# Changing a minibinder against a Bet v I/major latex protein

A methionine at the very tip of the target's chain marks one end of this binding site, which continues along a strand and onto a neighbouring helix. The target is a Bet v I/major latex protein domain-containing protein from Solanaceae, possibly one domain of it. All structures and binding outcomes here are computed predictions, not measurements.

Target sequence: MGLKGKLISQIETKCSGHLLHEHFKSNPHKTSAMAPDKITNFTLHEGQLGKTNSVVSWNYILGGKERHAKQVLHIDDEEKSITFNFKEGYMNELYKSMTLTLTLIAEKNFITWTLVYEKLNENTPEPLDFIEFLIYLIKDLETHHVGK

Starting binder, 91 residues: MSYREVFRKGMSILISKLKGDDTGDIELSPKFSPDDFSEDDFDKDGIDDDNYIRLRVIKNDGSKYIFYIFFDDEEDAKYYAKIIKEILKKQ

A model of the two together, with the target as the first chain:
């Protein structure tokens, strides 16, 4: 098994995928209210929400522990994607690099998480716990948009 | 714990969570079987996408989750597909 890897999760959503894409683009600060067991904080440090080169951070719960991530964002309105480039935090202790992309495939109403990474060494686990976290984050947000 | 044991444990947890109370079916799909989207979606980041495993999860309400794991070579993909099949048989 090499050090570079990719995981993709495609989720057919019960609400409009446009709402979920817009949430992460323009309203990420509202995430903790919708999924408080997963996201405990969001901070915009530099730039503007929904704009490329904005610098953000998240506090999130993974494996029963609060973790931190600082990321630089890239917004591609043509592809309907948001890319989170991990710069600092828990994941940078395990991976030399990690990039997470949320993409809306509007024709199929799919929200897609694409996780691209390079492991720090051969003993670094595949980030299967993180992709599971991301899948169920979408389900929590979906629930708030379909009316519970 | 060996790398292979870590992968097996991680996959068992992921499959268990995906399965939940509301899962209709989980299947390990062939690499090139017809599916819900184009293979072209996997080439744009420069990672070799010829060696992957696909899991389809169909919930009881008909909604679909599609999960892909990419490997550096074909032998890894074949080996880990066998592990995933073993996990699916036990659940």
């Amino acid at each position: 098994m090499g050090l570079k890897g990719k995981l993709i999760s495609q989720i057919e959503t019960k609400c409009s995928g446009h709402l979920l894409h817009e949430h992460f683009k323009s309203n990420p600060h509202k995430t903790s209210a919708m999924a408080p067991d997963k996201i405990t904080n969001f901070t915009l440090h530099e730039g503007q929400l929904g704009k490329t080169n904005s610098v953000v951070s998240w506090n999130y719960i993974l494996g029963g522990k609060e973790r931190h991530a600082k990321q630089v964002l890239h917004i591609d309105d043509e592809e309907k994607s948001i890319t989170f480039n991990f710069k600092e935090g828990y994941m940078n202790e395990l991976y030399k690099s990690m990039t997470l992309t949320l993409t809306l495939i509007a024709e199929k109403n799919f929200i897609t998480w694409t996780l691209v990474y390079e492991k720090l060494n051969e003993n670094t686990p595949e980030p299967l716990d993180f992709i599971e976290f991301l899948i169920y984050l979408i389900k929590d947000l979906e629930t708030h948009h379909v009316g519970k | 714990m060996s790398y292979r044991e870590v992968f097996r444990k991680g996959m068992s947890i992921l499959i268990s969570k995906l399965k939940g109370d509301d899962t209709g079916d989980i299947e390990l799909s062939p690499k090139f079987s017809p599916d819900d989207f184009s293979e072209d979606d996997f080439d744009k980041d420069g990672i070799d996408d010829d060696n992957y495993i696909r899991l389809r999860v169909i919930k009881n309400d008909g909604s679909k989750y599609i999960f892909y794991i990419f490997f550096d070579d074909e032998e890894d993909a074949k080996y880990y597909a066998k592990i995933i099949k073993e996990i699916l048989k036990k659940q």

The binder's third strand pairs with the target's strand from K6 to E12, while its first helix lies against target L128 and E132. Each variant is compared with the parent sequence, meaning the best design so far. Residues are the binder's unless marked as the target's.

## D61->N and F70->R

Loop residue D61 forms a salt bridge with target K14, and strand residue F70 packs against target K6 and I8. Would these changes hurt binding?

Result: Yes, they are predicted to hurt. N61 only grazes target K14, and R70 keeps the backbone pairing but loses the packing. Either loss could be responsible.

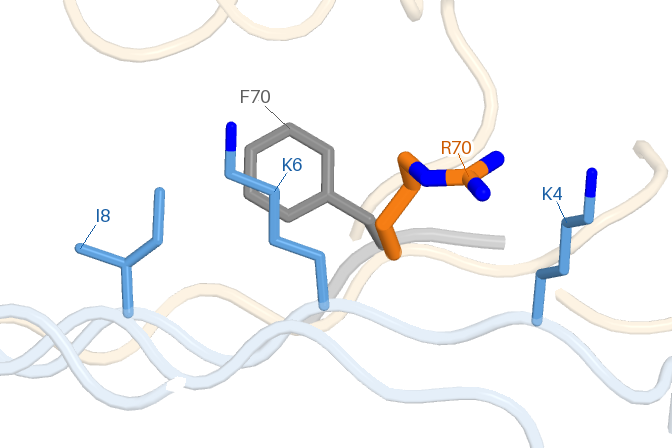
F70->R near target K4, K6 and I8, with the old side chain gray, the new one orange and target residues blue. Each close-up shows one of several predicted models, with close polar atoms joined by dashes; only those that persist from model to model count as bonds in the text.

## D61->V and D76->Y

D61 pairs with target K14, and D76, in the second helix, touches target M1. How do these changes look for binding?

Result: Poor; predicted binding deteriorates. Y76 still touches target M1, but V61 makes no lasting contact. Losing the salt bridges from D61 and from D45 to target K6 may contribute.

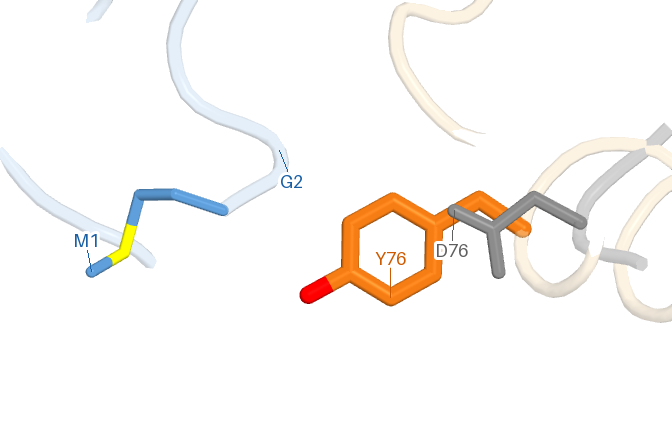
D76->Y near target M1 and G2.

## Y3->E and D36->E

Y3, in the first helix, rests on target M1, and loop residue D36 grazes target K108. Would you expect these changes to loosen the binder's hold?

Result: No, the modelled hold tightens, and this variant becomes the parent sequence. E3 hydrogen-bonds to the backbone of target M1, F7 now packs on that methionine, and F42 meets target K108. E36 makes no lasting contact, so E3 is the likelier cause, though neither change is tested alone.

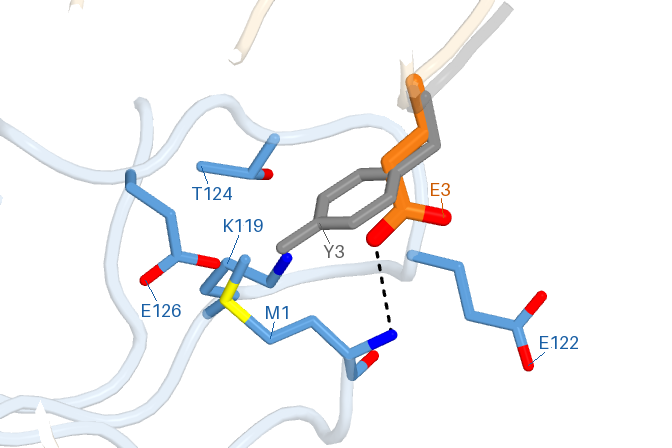
Y3->E near target M1, K119 and E122.

## G10->K and F70->Y

G10, in the first helix, grazes target L128, while F70 covers target K6 and I8. Is the effect on affinity enhancing, neutral or detrimental?

Result: Neutral in the prediction, so the parent sequence stays. Y70 preserves the ring's contacts. K10 packs on target L128 and forms a salt bridge with target D129, without evident gain.

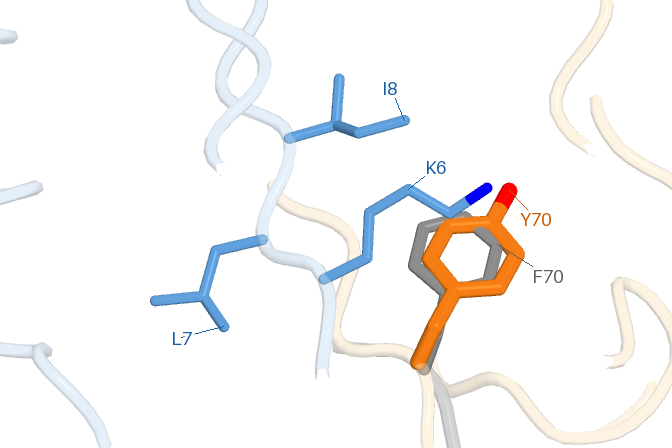
F70->Y near target K6, L7 and I8.

## Y68->Q and Y80->K

Strand residue Y68 packs on target I8, and Y80, in the second helix, on target M1. Do these changes improve complementarity?

Result: No, predicted binding is about the same, though the binder shifts. Q68 keeps only its backbone pairing. K80 forms a salt bridge with target E126, perhaps offsetting the lost packing, but also nears the like charge of target K119.

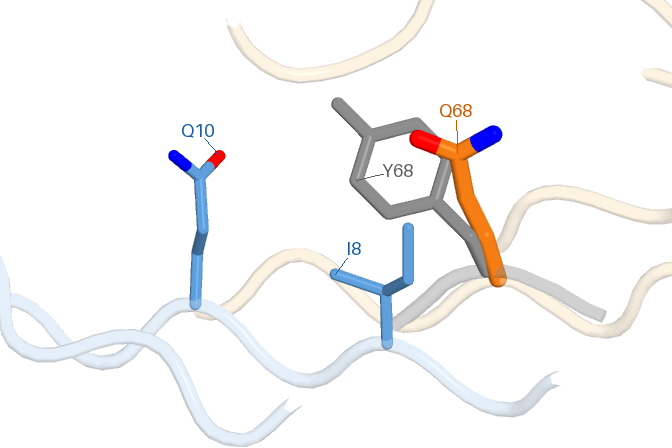
Y68->Q near target I8 and Q10.

## F42->A and F70->Y

Loop residue F42 leans on target K108, and F70 on target K6 and I8. Would these changes hurt binding?

Result: No, likely no real effect is predicted. Y70 again preserves the packing. A42 loses touch with the target, suggesting that this loop contact is dispensable.

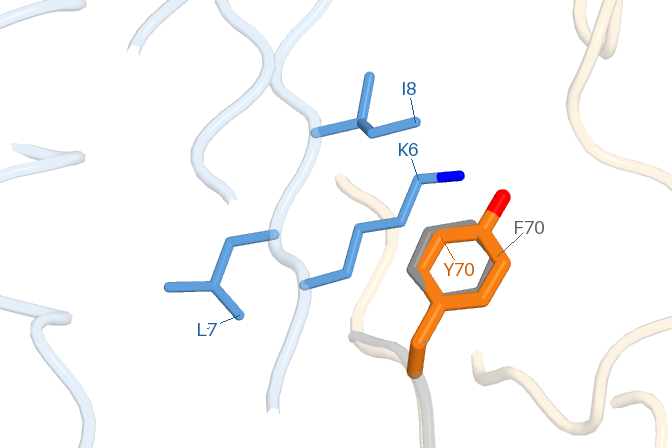
F70->Y beside target K6, L7 and I8.

## K17->F and F70->L

K17, in the first helix, touches target E132 and Y136, hydrogen-bonding to the latter through the backbone. F70 covers target K6 and I8. How does this pair look?

Result: Very poor; predicted binding deteriorates sharply. The binder cannot be placed reliably, so no contacts are available to explain why.

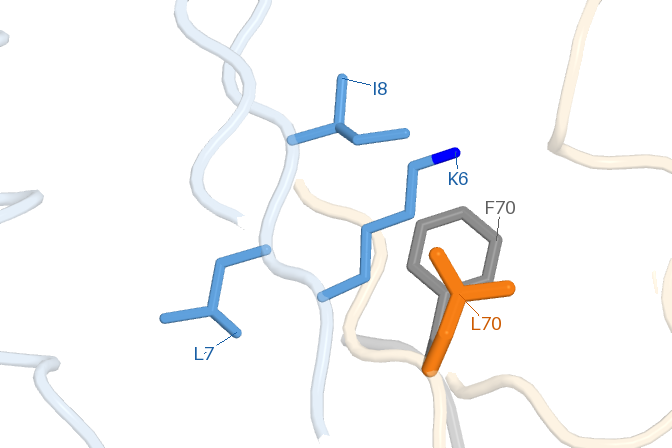
F70->L near target K6, L7 and I8.

## L14->T and F67->N

L14, in the first helix, touches target E132. Strand residue F67 nestles among target L7, L128 and I131. Would you expect the hold to loosen?

Result: Yes, the computed hold loosens greatly. T14 only skims the target, and N67 trades its packing for a hydrogen bond to target S9. A small polar group probably cannot replace a ring in this hydrophobic patch, though T14 may share the blame.

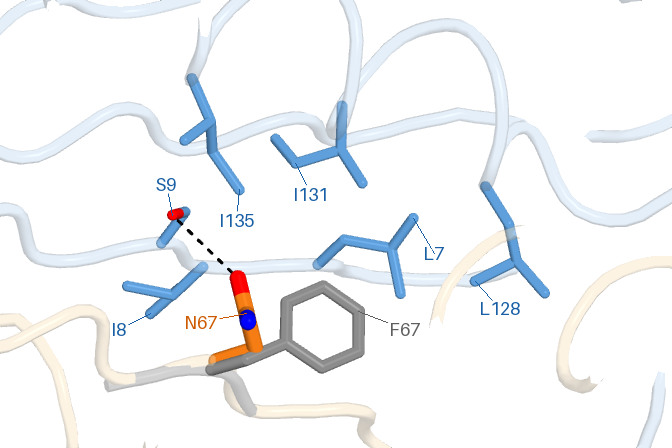
F67->N near target L7, S9, L128 and I131.

## G10->M and L14->V

G10 lies just beside target L128, and L14 rests on target E132. Is the effect enhancing, neutral or detrimental?

Result: Neutral for predicted affinity. M10 packs on target P125, L128 and D129, and V14 on target L128 and E132. This helix face seems to accept extra packing without rewarding it.

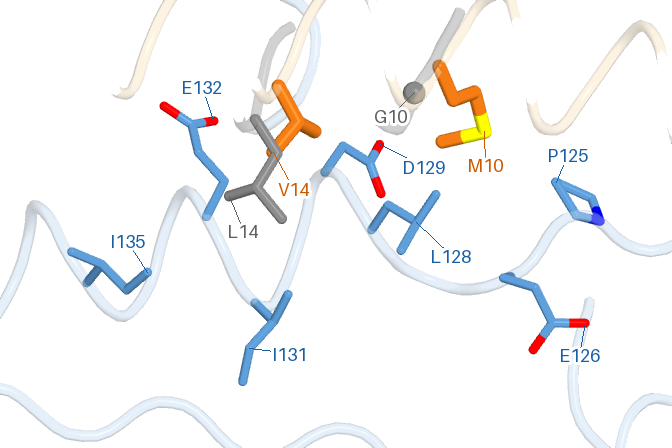
G10->M and L14->V near target P125, L128, D129 and E132.

## L14->E and F70->V

L14 contacts target E132, and F70 contacts target K6 and I8. Do these changes improve the fit?

Result: No, modelled binding is essentially unchanged. The binder shifts, bringing E14 against target P125, E126 and L128, while K17 loses its contacts. V70 still packs on target K6 and I8, so a ring appears optional there.

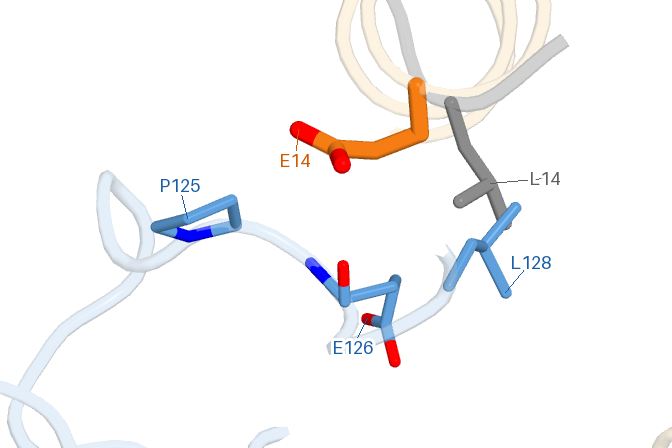
L14->E near target P125, E126 and L128, with the old binder overlaid on the new pose.

## F70->L and Y80->H

F70 spans target K6 and I8, and Y80 touches target M1. Would these changes hurt binding?

Result: Yes, they are predicted to hurt. H80 still touches target M1, but L70 no longer packs on target I8. That contact may matter: the tolerated tyrosine and valine keep it, whereas arginine loses it too.

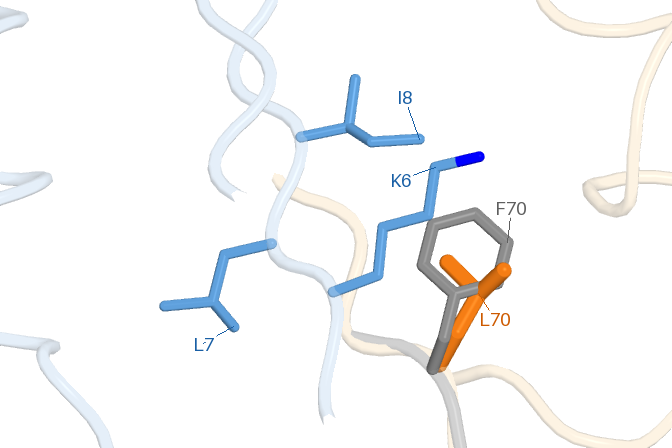
F70->L beside target K6, L7 and I8.

## E3->W and Y80->N

E3 hydrogen-bonds to the backbone of target M1, and Y80 packs on the same residue. How does this pair look?

Result: Poor; computed binding declines. W3 offers packing in place of the hydrogen bond, while N80, F7 and F71 all lose target M1. A looser cradle around that methionine is a plausible cause.

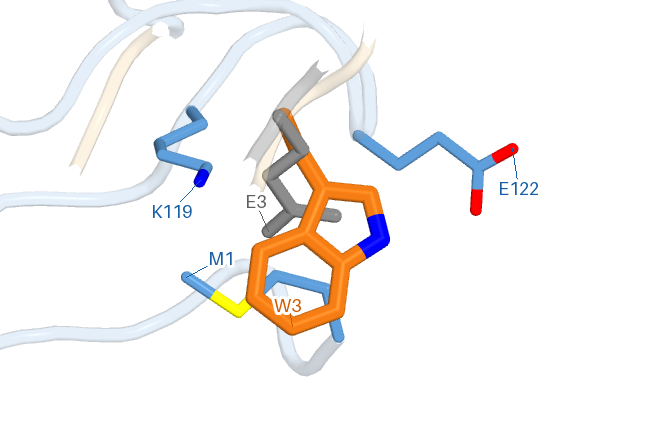
E3->W near target M1, K119 and E122.

## M11->F and Y65->A

M11, in the first helix, touches target L128. Strand residue Y65 packs on target I11, I135 and K139, and hydrogen-bonds to that lysine. Would you expect the hold to loosen?

Result: Yes, the predicted hold is far looser. F11 only brushes target L128, and A65 only target Q10. Alanine is too short to span the target's strand and helix as tyrosine does, which probably contributes.

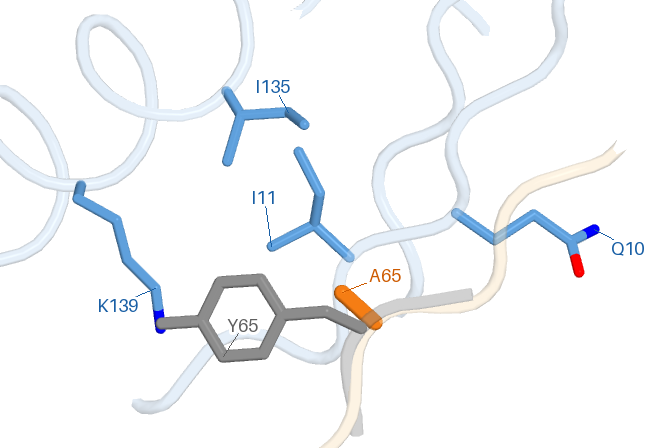
Y65->A near target Q10, I11, I135 and K139.

## D61->Y and D76->G

D61 pairs with target K14, while D76 grazes target M1 and G2. Is the effect enhancing, neutral or detrimental?

Result: Strongly detrimental to predicted affinity. Neither new residue keeps a lasting contact. The salt bridge is gone and glycine may destabilize the second helix, but the contacts alone hardly explain so large a drop.

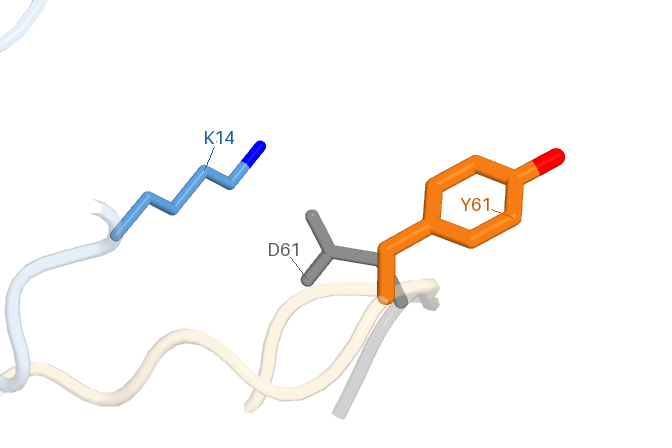
D61->Y near target K14.

## I69->Y and D76->S

Strand residue I69 packs on target L7, and D76 skims target M1 and G2. Do these changes improve complementarity?

Result: No, modelled binding worsens. Y69 adds packing on target E126 and L128 and a hydrogen bond to that glutamate, while S76 loses touch. These contacts leave the decline unexplained, though every variant replacing D76 so far fares worse.

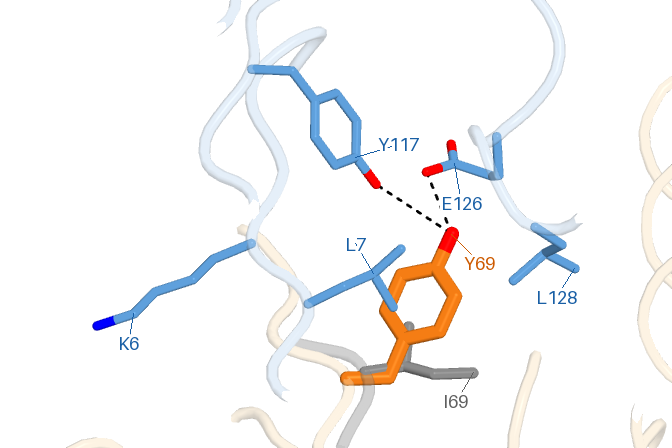
I69->Y near target L7, E126 and L128.

## K17->R and D43->E

K17 meets target E132 and Y136, and loop residue D43 grazes target Q10. Would these changes hurt binding?

Result: No, little effect is predicted. R17 keeps the positive charge and forms a salt bridge with target E132, while E43 makes no lasting contact. D61 loses its bridge to target K14 without net cost, so that bridge seems not to be essential.

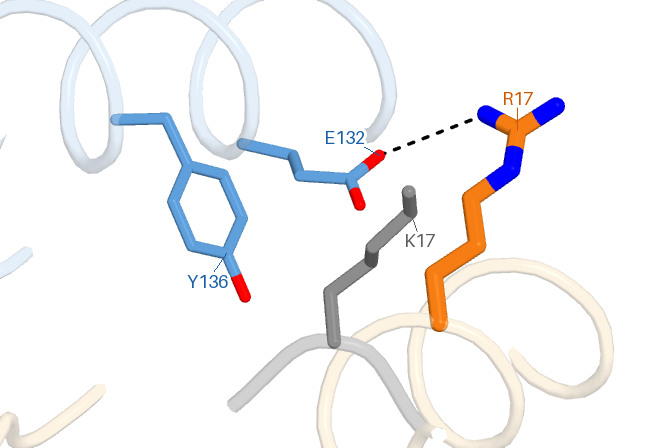
K17->R near target E132 and Y136.

## Y68->T and F71->L

Y68 packs on target I8, and loop residue F71 on target M1. How do these changes look?

Result: Poor; predicted binding weakens. L71 still touches target M1, and T68 keeps its backbone pairing but not its packing. The variant with Q68 tolerates that same loss, so the cause is uncertain.

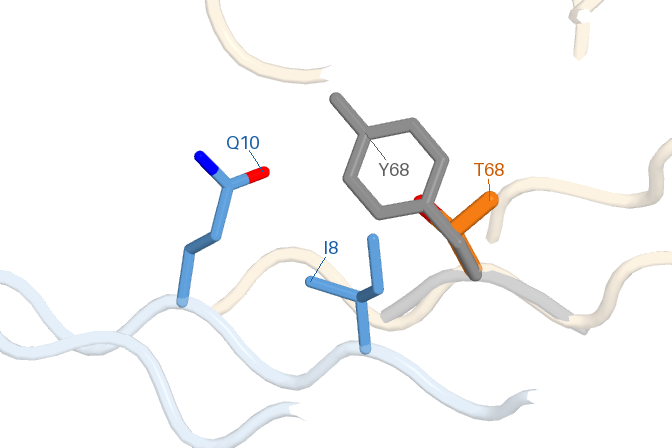
Y68->T near target I8 and Q10.

## S63->R and I66->F

On the third strand, S63 grazes target E12, and I66 pairs with the backbone of target Q10 and packs on target F110. Would you expect the hold to loosen?

Result: No, the computed hold tightens, and this variant becomes the parent sequence. R63 hydrogen-bonds to the backbone of target E12 and forms a salt bridge with target E142. It also lies against the like-charged target K14, which D61 releases. F66 packs on both target Q10 and F110. Either longer reach could explain the gain.

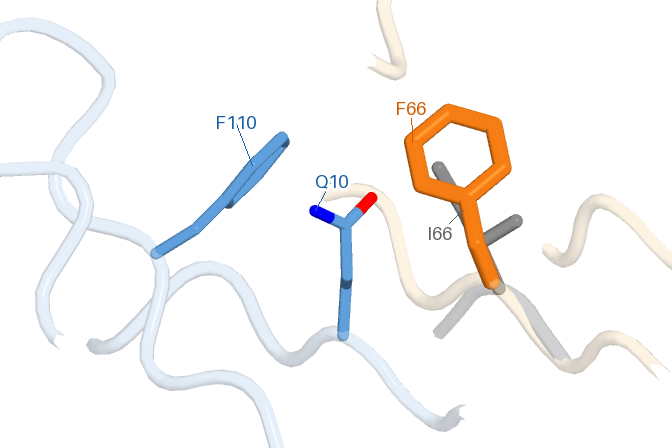
I66->F near target Q10 and F110.

## R63->D and F66->I

R63 engages target E12, K14 and E142, and F66 covers target Q10 and F110. Is the effect enhancing, neutral or detrimental?

Result: Detrimental to predicted affinity, so the parent sequence stays. D63 forms salt bridges with target K14 and K139 but gives up target E12 and E142, and I66 loses its packing on target Q10. The new charge pairs apparently cannot make up for these losses.

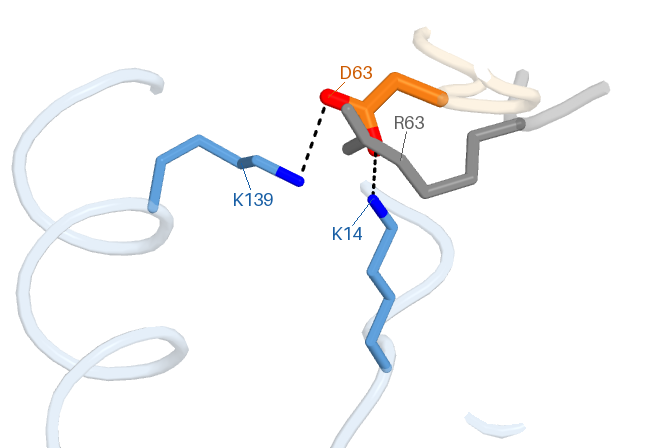
R63->D near target K14 and K139, with the old binder overlaid on the new pose.

## The final design

The best design carries Y3->E, D36->E, S63->R and I66->F. It is predicted to bind far better than the starting binder, with a confidently modelled interface.

Final sequence: MSEREVFRKGMSILISKLKGDDTGDIELSPKFSPDEFSEDDFDKDGIDDDNYIRLRVIKNDGRKYFFYIFFDDEEDAKYYAKIIKEILKKQ

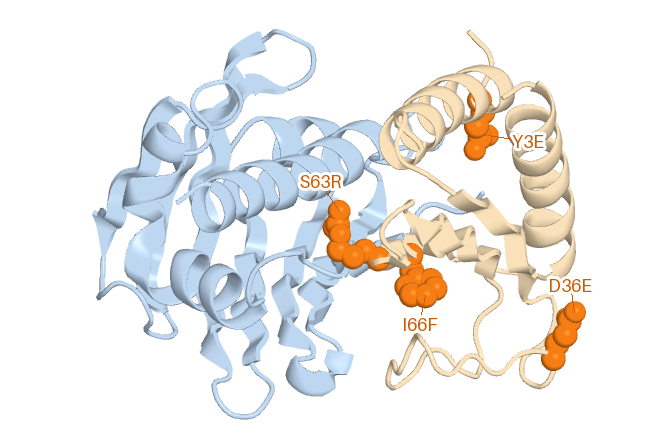
The final complex, with the target pale blue, the binder pale orange and side chains that differ from the start as orange spheres.

## What this target wants

Because the changes come in pairs, these preferences are inferences. The predictions favor a binder strand whose positions 64, 66, 68 and 70 pair with the backbone of target E12, Q10, I8 and K6. They favor large rings at 65 and 67, filling the space between the target's strand and helix, and a side chain at 70 that packs on target I8, such as phenylalanine, tyrosine or valine.

At one end of the site, they favor arginine at 63, reaching target E12 and E142, together with phenylalanine at 66. At the other, they favor F7, F71 and Y80 around target M1, with glutamate at 3, although its hydrogen bond is not a steady feature of the final model. Positions 10, 14 and 42 allow some latitude, and 17 accepts lysine or arginine.

The predictions argue against small side chains at 65 or 67, leucine or arginine at 70, and replacing D61 or D76. Extra contacts alone do not ensure better predicted binding.